Antibody swaps against an SCP domain-containing protein

The target is an SCP domain-containing protein from Thalassovita, possibly a single domain of it. Its site spans helices, strands and loops, mixing charged and aromatic side chains.

Target sequence: MAAGTSVQSAITSLLNAERTKRGLGPLTPDAKLNSAAASHARDMDRRDYFAHQSPEGRTHVDRITAAGYCRASTAENLAKGYRTPERVIAGWMESAGHRKNMLNRKYTRFGISKVNGYWVMTLAGPCV

Starting antibody Fv: VH: QVQLVQSGAEVKKPGASVKVSCKASGYTLTDYFMHWVRQAPGQRLEWMGWITFSDGLTRYSQKFQDRVTITRDTSTTTAYMELSSLRSEDTAVYYCALRGRRSYIFAFDIWGQGTMVTVSS VL: DIVMTQSPDSLAVSLGERATINCKSSQSLSHGYTKIGDLAWYQQKPGQPPNLLIYWASTRASGVPDRFSGSGSGTDFTLTISSLQAEDVAVYYCHQYLSETRTFGGGTKVEIK

In silico complex, binder last:
């Protein structure tokens, strides 16, 4: 069983608990958004950097597109150094910008990946 | 337990190069970044760059990028730092240090004993 | 580069008394969680390499005595030795690992009064 499956289940539950208590619809996990998140988490881990842009200038939009996701409104949350899904969700909820992404009504799907000490969440709305 | 053992002290003239070795023992280094940090006498620590053992990827501080080369030999689990065009200001203790990829610490938790490099005419 | 500024440069404290060391960064070391900063503290004794004391601003490294504690967030950080012991005579450095280019403070020498 892949470690990503265990992380995804926990993050899905925690993320949607925060949304449900605020009257928001749940976000559905998406394989292409997971792939985009994993690509960035692996790259940050391999090259020891922490940023939305890769050293080559690639953005979360570029990664989501490369994973084959449709044209949509998107966002990305990053974290490093958290050991558990509970702690990373709490950490993101304490950050206004990260919280805004997680609680945005326009998103309907998400992806998540954890690679060593790096966490990446991708968020996307419906195809346009 | 991982240990880092560095090569011995060196005395160099200005304009020369120095190559310091750092041998890791006791563990597989594929799970670490090997960093190089120097400290002039009585001064603060100064980061120089890093290498990965797995694929030899390097990153250099902007201050040193024109004069430093970091390499590794996976068969001997040894990293090397070479500093060229030495000046008296390069007199310092040079350390190798490890940042674990799985430790969640991200700081340097394992250090070599240091190598004194003296640059004098 | 993120500039790290320590104060004081040196500090003399009686055995058993509290020592307090400050570190200020030129920009915030927090990334979305105010209790977590990309900040470490090292102890360095003469002729020895640095030894990691604190990481993530307040987490003690394995084997570090309880008298060492780290606090602070954002740009302002503190290392406290609650009851100074003879073996704590050393130079202490703060270190940021938020940016790719790691930087260190200028150091604080702690001595027994």
């Amino acid at each position: 069983m892949a470690a990503g499956t265990s992380v995804q289940s926990a993050i899905t539950s925690l993320l949607n608990a925060e949304r449900t208590k605020r009257g928001l619809g749940p976000l559905t996990p998406d394989a292409k958004l997971n792939s985009a998140a994993a690509s960035h988490a692996r790259d940050m881990d391999r090259r020891d950097y922490f940023a939305h842009q890769s050293p080559e200038g690639r953005t979360h939009v570029d990664r989501i597109t490369a994973a084959g996701y449709c044209r949509a409104s998107t966002a990305e949350n990053l974290a490093k150094g958290y050991r558990t899904p509970e702690r990373v969700i709490a950490g993101w909820m304490e950050s206004a910008g990260h919280r805004k992404n997680m609680l945005n009504r326009k998103y309907t799907r998400f992806g998540i990946s954890k690679v060593n000490g790096y966490w990446v969440m991708t968020l996307a709305g419906p195809c346009v | 337990q991982v240990q880092l053992v560095q090569s011995g002290a060196e005395v160099k003239k200005p304009g020369a190069s120095v190559k310091v070795s750092c041998k890791a023992s006791g563990y597989t280094l594929t799970d670490y970044f090997m960093h190089w940090v120097r400290q002039a006498p009585g001064q603060r620590l100064e980061w120089m760059g890093w290498i990965t053992f797995s694929d030899g990827l390097t990153r250099y501080s902007q201050k040193f990028q024109d004069r430093v080369t970091i390499t590794r030999d996976t068969s001997t689990t040894t990293a090397y730092m070479e500093l060229s065009s030495l000046r008296s200001e390069d007199t310092a203790v040079y350390y190798c240090a490890l940042r674990g990829r799985r430790s969640y610490i991200f700081a340097f938790d394992i250090w070599g004993q240091g190598t004194m490099v003296t640059v004098s005419s | 580069d993120i500039v790290m500024t320590q104060s004081p440069d040196s500090l003399a404290v009686s055995l058993g008394e509290r020592a307090t060391i400050n570190c200020k960064s030129s920009q915030s070391l927090s990334h979305g969680y105010t209790k977590i900063g990309d900040l470490a503290w090292y102890q360095q004794k003469p002729g020895q390499p640095p030894n990691l004391l604190i990481y993530w601003a307040s987490t003690r490294a394995s084997g570090v005595p309880d008298r060492f504690s780290g606090s602070g967030s954002g740009t302002d950080f503190t290392l406290t030795i609650s009851s100074l012991q003879a073996e704590d005579v050393a130079v202490y450095y703060c270190h940021q690992y938020l940016s790719e280019t790691r930087t260190f403070g200028g150091g604080t020498k702690v001595e027994i009064k």

The site includes the charged run D45, R46, R47 and D48, the stretch from A79 to R83, a helix bearing E94, and the segment from K114 to Y118. Antibody residues are marked VH or VL and numbered sequentially along each chain; unmarked residues are the target's. Nothing here is measured: all structures and outcomes are computed. Each variant is built on and compared with the incumbent, the best design so far.

How does VH D55Y+R101Y+R102S compare with the starting design?

Prediction: It ranks far lower. In the starting design, VH D55 forms a salt bridge with R46 and VH R101 with D45, while VH R102 only grazes N116. The variant cannot be placed reliably on the target. Losing complementary charges is a plausible cause, though the swaps cannot be judged separately.

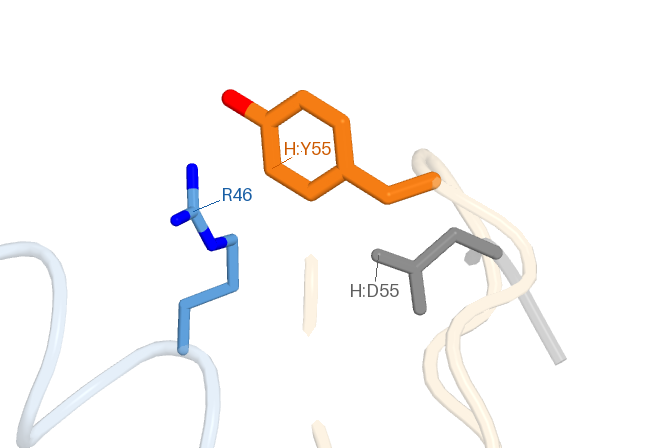
VH D55Y beside target R46, with the old side chain gray, the new one orange and target residues blue. Each close-up shows one of several predicted models, with close polar atoms joined by dashes; a bond that most other predictions lack is treated as absent in the text.

What does VH L57Q+R101Y do?

Prediction: The pair brings a large predicted loss. VH L57 normally rests against R47, and glutamine makes that position polar, while tyrosine at VH 101 lacks the charge that pairs with D45. No dependable pose emerges to show what either new side chain does.

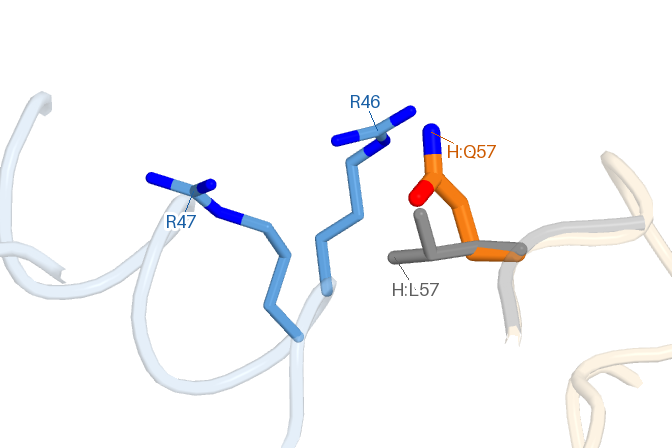
VH L57Q, overlaid on the earlier pose, with target R46 and R47.

Where does VH L57F with VL H31I+W56D rank?

Prediction: It ranks lower. In the incumbent, VH L57 meets R47, VL H31 lies against F50 and K80, and VL W56 covers K80 and G81. Aspartate might seem a good partner for K80, but it gives up tryptophan's broad packing surface. The variant's placement is uncertain, so this explanation is tentative.

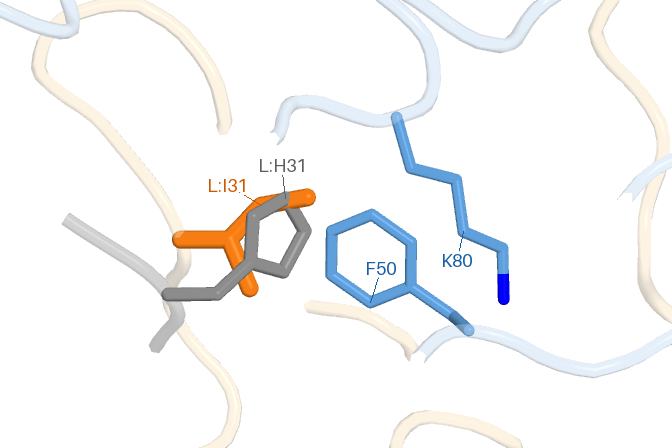
VL H31I with target F50 and K80.

Is VH F33L+S103A helpful, harmless or harmful?

Prediction: It is predicted to be harmful. VH F33 packs against R46 and D48, whereas VH S103 has no lasting contact. Leucine may fill the space less well than a flat ring, but there is no trustworthy pose to confirm it.

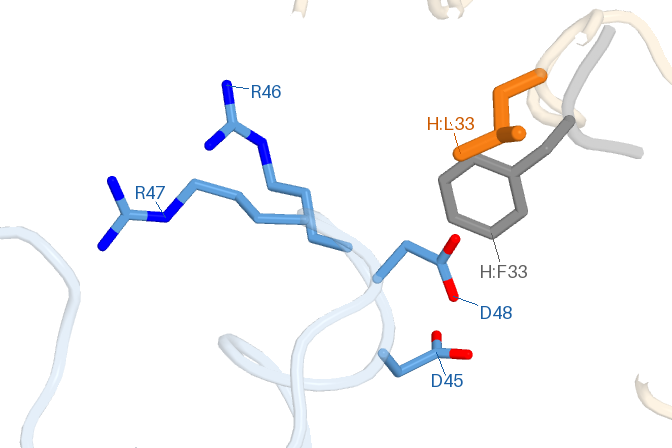
VH F33L, overlaid on the earlier pose, with target D45, R46, R47 and D48.

How does VL Y33L+K35S fare?

Prediction: It ranks higher and becomes the incumbent. VL Y33 lies against Y82 and E94, while the leucine replacing it merely brushes S95. Neither lysine nor serine at VL 35 holds a steady contact, but neighboring VL T34 now packs against Y82. The loop may settle better with smaller side chains, although neither swap can take the credit alone.

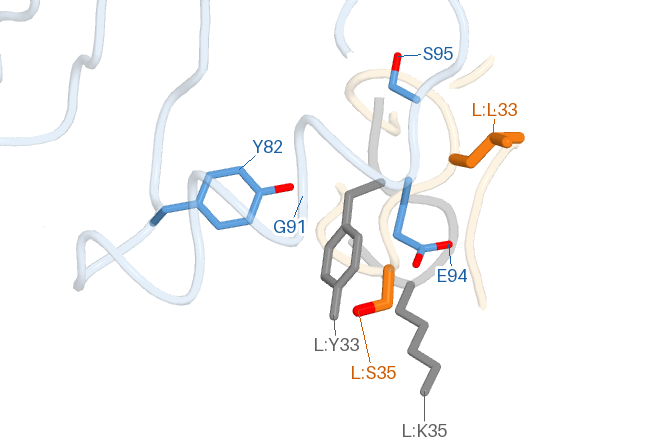
VL Y33L+K35S with target Y82, G91, E94 and S95.

What follows from VL H31Y+L98E?

Prediction: This is computed to be strongly unfavorable. In the incumbent, VL H31 sits against F50, and VL L98 lightly touches F50 and K80. A larger ring and a new negative charge may be hard to accommodate beside a phenylalanine, but the variant has no reliable pose to inspect.

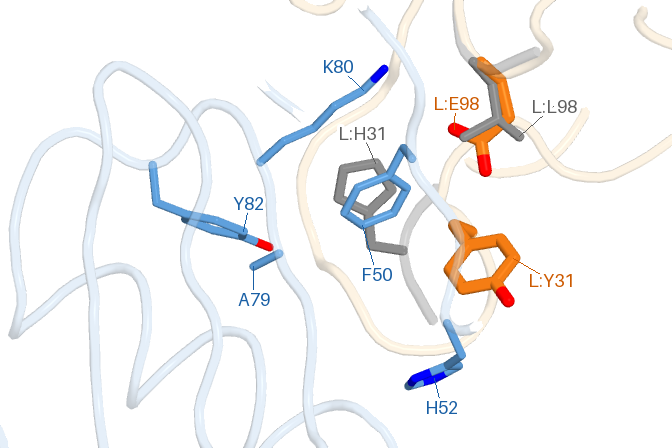
VL H31Y+L98E, overlaid on the earlier pose, with target F50, H52, A79, K80 and Y82.

What is the effect of VH M34L with VL T34P+E100L?

Prediction: The result is a predicted gain, and all three swaps carry forward. Where VL T34 packs against Y82, the proline makes a backbone hydrogen bond to Y82 and rests on E94. VL E100 only skims R47 and D48, whereas leucine there packs against Y49. VL L33 also reaches Y82, and VH 34 has no steady contact before or after. Proline may stiffen its loop, and leucine suits an aromatic neighbor, but their contributions are not separated.

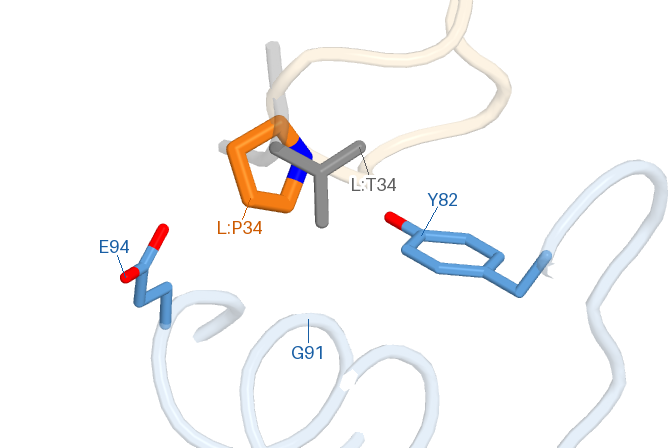
VL T34P with target Y82, G91 and E94.

How does VH R102K+Y104K compare with this incumbent?

Prediction: It ranks lower. VH 102 grazes N116 with either side chain. VH Y104 packs against R83, but lysine instead lies on G117 and brings its positive charge close to K114. Repulsion and lost aromatic packing are the likely costs in this basic patch.

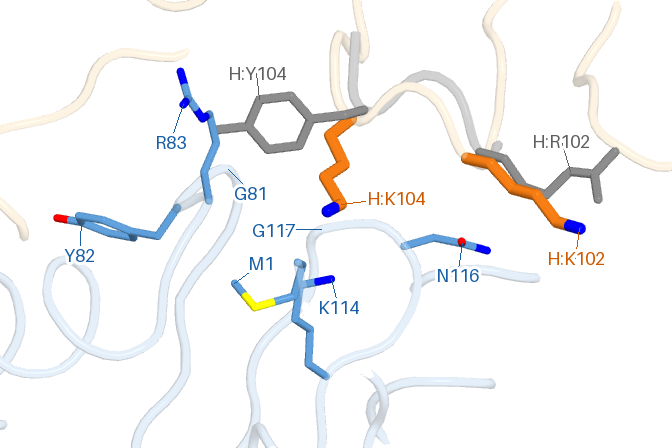
VH R102K+Y104K with target residues including R83, K114, N116 and G117.

What happens with VH L57W+R99S and VL I36L?

Prediction: A large predicted loss follows. Serine at VH 99 loses the salt bridge to D48. Tryptophan at VH 57 keeps the contact with R46 but not R47, and VH F33 loses R46. VL 36 still meets Y82. New hydrogen bonds, from VH Y104 to the N116 backbone and from VL S35 to Y82, do not compensate. The missing salt bridge is a reasonable suspect, alongside the altered packing.

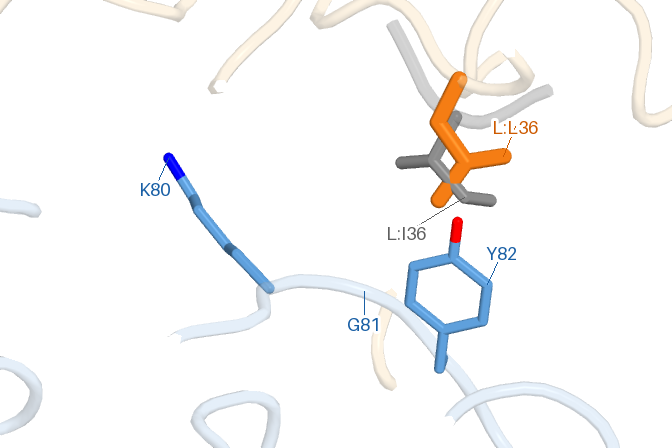
VL I36L with target K80, G81 and Y82.

Where does VH D55N with VL L33F+L98K land?

Prediction: It ranks far lower. Asparagine at VH 55 is about the size of aspartate but uncharged, and the salt bridge to R46 disappears. VL L33 nestles among A79, Y82, W92 and H98, while phenylalanine lies against E94 instead. VL 98 remains marginal, and VH R99 gains packing on D48. Either the lost charge pair or the displaced light-chain packing could explain the drop.

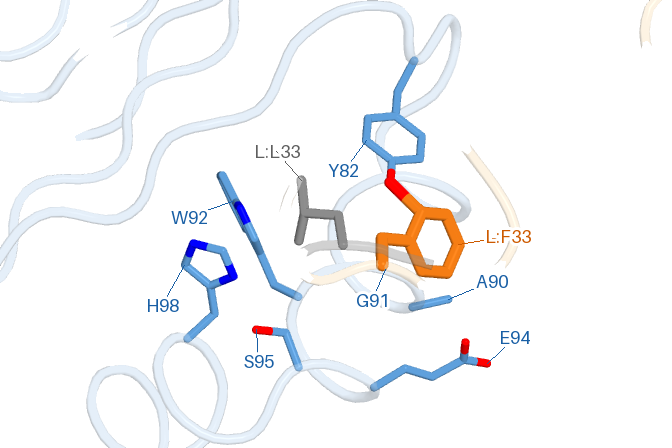
VL L33F with target residues including Y82, W92, E94 and H98.

What comes of VH D55W+F106R with VL L100D?

Prediction: The set is predicted to be very harmful. It removes the acid facing R46, the VH F106 ring that lies on K80, G117 and Y118, and the leucine beside Y49. Arginine near K80 could add repulsion, but the variant's position is too uncertain to tell.

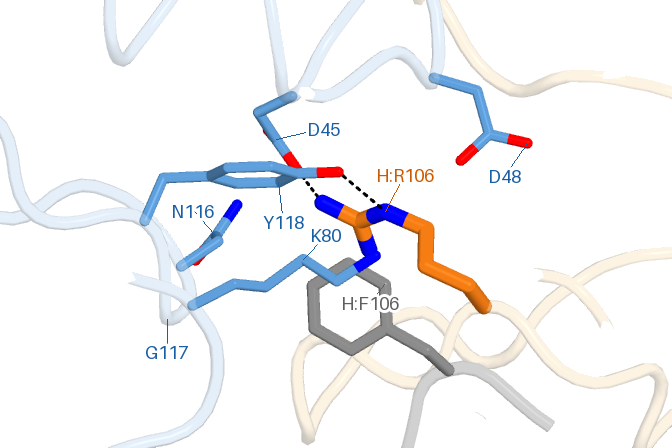
VH F106R with target residues including K80, G117 and Y118.

How does VH L57Y+R101N+Y104Q rank?

Prediction: It ranks much lower. In the incumbent, VH L57 packs against R46 and R47, VH R101 pairs with D45 and makes a backbone hydrogen bond to N116, and VH Y104 rests on R83. Neutral amides supply neither a charge nor an aromatic face, which may matter here, although no settled pose is available.

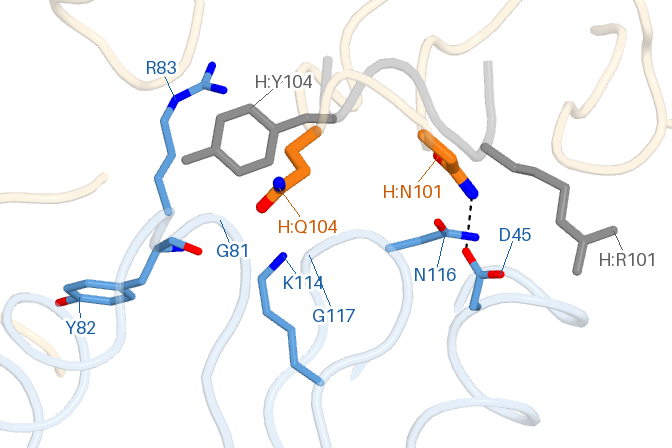
VH R101N+Y104Q with target residues including D45, R83, K114 and N116.

Is VH R101L+R102K favorable or unfavorable?

Prediction: It is computed to be highly unfavorable, with no reliable placement. Leucine cannot replace the salt bridge from VH R101 to D45. VH R102 hardly reaches N116, and its swap to lysine preserves that touch in an earlier variant. This points toward VH R101 as the important residue, without isolating it.

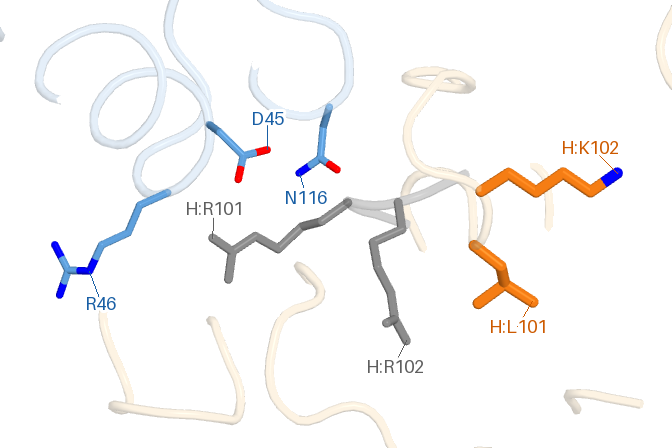
VH R101L+R102K, overlaid on the earlier pose, with target D45, R46 and N116.

What does VH G100N with VL L33R+T101P do?

Prediction: It ranks higher and takes over as the incumbent. Arginine at VL 33 keeps the packing on Y82 but gives up A79, W92 and H98. VH 100 and VL 101 have no steady contact before or after. Elsewhere, VH F33 loses R46, and VL R102 loses its salt bridge to D48. The contacts do not explain this gain.

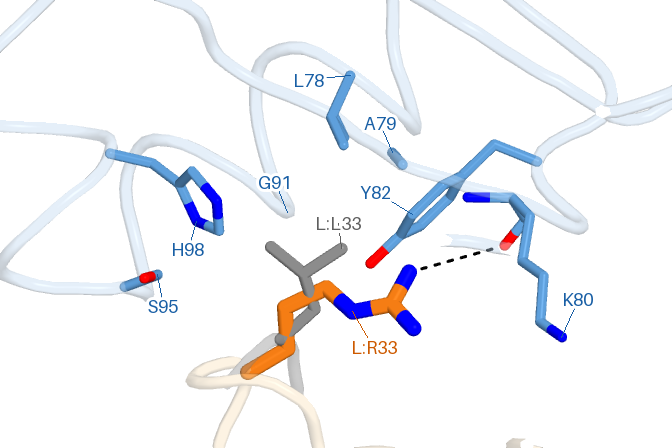
VL L33R with target residues including A79, Y82, S95 and H98.

How does VH R59W+R101L+S103R fare?

Prediction: The outcome is a large predicted loss. In the incumbent, VH R59 only brushes R47 and VH S103 has no stable contact, while VH R101 pairs with D45. The variant cannot be positioned with confidence, but losing that pair fits the result: every variant that replaces VH R101 ranks far lower.

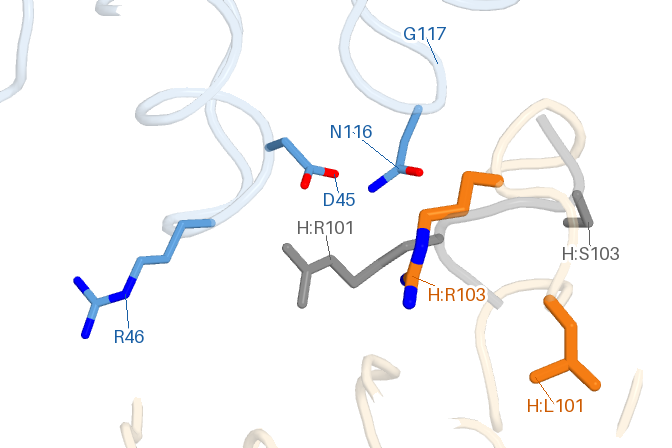
VH R101L+S103R, overlaid on the earlier pose, with target D45, R46, N116 and G117.

The best design overall carries VH M34L+G100N and VL Y33R+T34P+K35S+E100L+T101P. It ranks far higher than the start, and its interface is predicted with moderate confidence.

Final sequence: VH: QVQLVQSGAEVKKPGASVKVSCKASGYTLTDYFLHWVRQAPGQRLEWMGWITFSDGLTRYSQKFQDRVTITRDTSTTTAYMELSSLRSEDTAVYYCALRNRRSYIFAFDIWGQGTMVTVSS VL: DIVMTQSPDSLAVSLGERATINCKSSQSLSHGRPSIGDLAWYQQKPGQPPNLLIYWASTRASGVPDRFSGSGSGTDFTLTISSLQAEDVAVYYCHQYLSLPRTFGGGTKVEIK

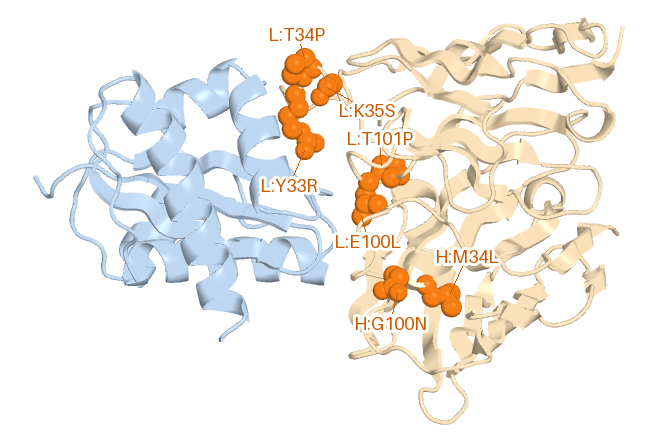
The final complex, with the target pale blue, the antibody pale orange and side chains that differ from the start as orange spheres.

Against this target, the predictions favor matching the charged run with opposite charges: arginine at VH 101 for D45, aspartate at VH 55 for R46, and arginine at VH 99 for D48. VH F33, VH W50 and VH L57 pack around that run. Aromatic side chains suit VH 104, against R83, K114 and G117, and VH 106, against K80, G117 and Y118. K80 also meets VL W56, the acid of VL D38 and the backbone of VL Y97, while VL H31 covers F50. The roles of VH W50, VL D38 and VL Y97 rest on modelled contacts alone.

The predictions leave most room for change in the light-chain loop facing Y82 and E94, which is altered in every improved variant. In the best design, VL R33 and VL I36 pack against Y82, while proline at VL 34 and a small hydrogen-bonding serine at VL 35 engage E94. Because the swaps come in groups, each individual preference is an inference. Taken together, the predictions favor keeping the heavy-chain salt bridges, retaining the rings at VH 33, VH 104, VH 106 and VL 56, and avoiding a positive charge next to K114.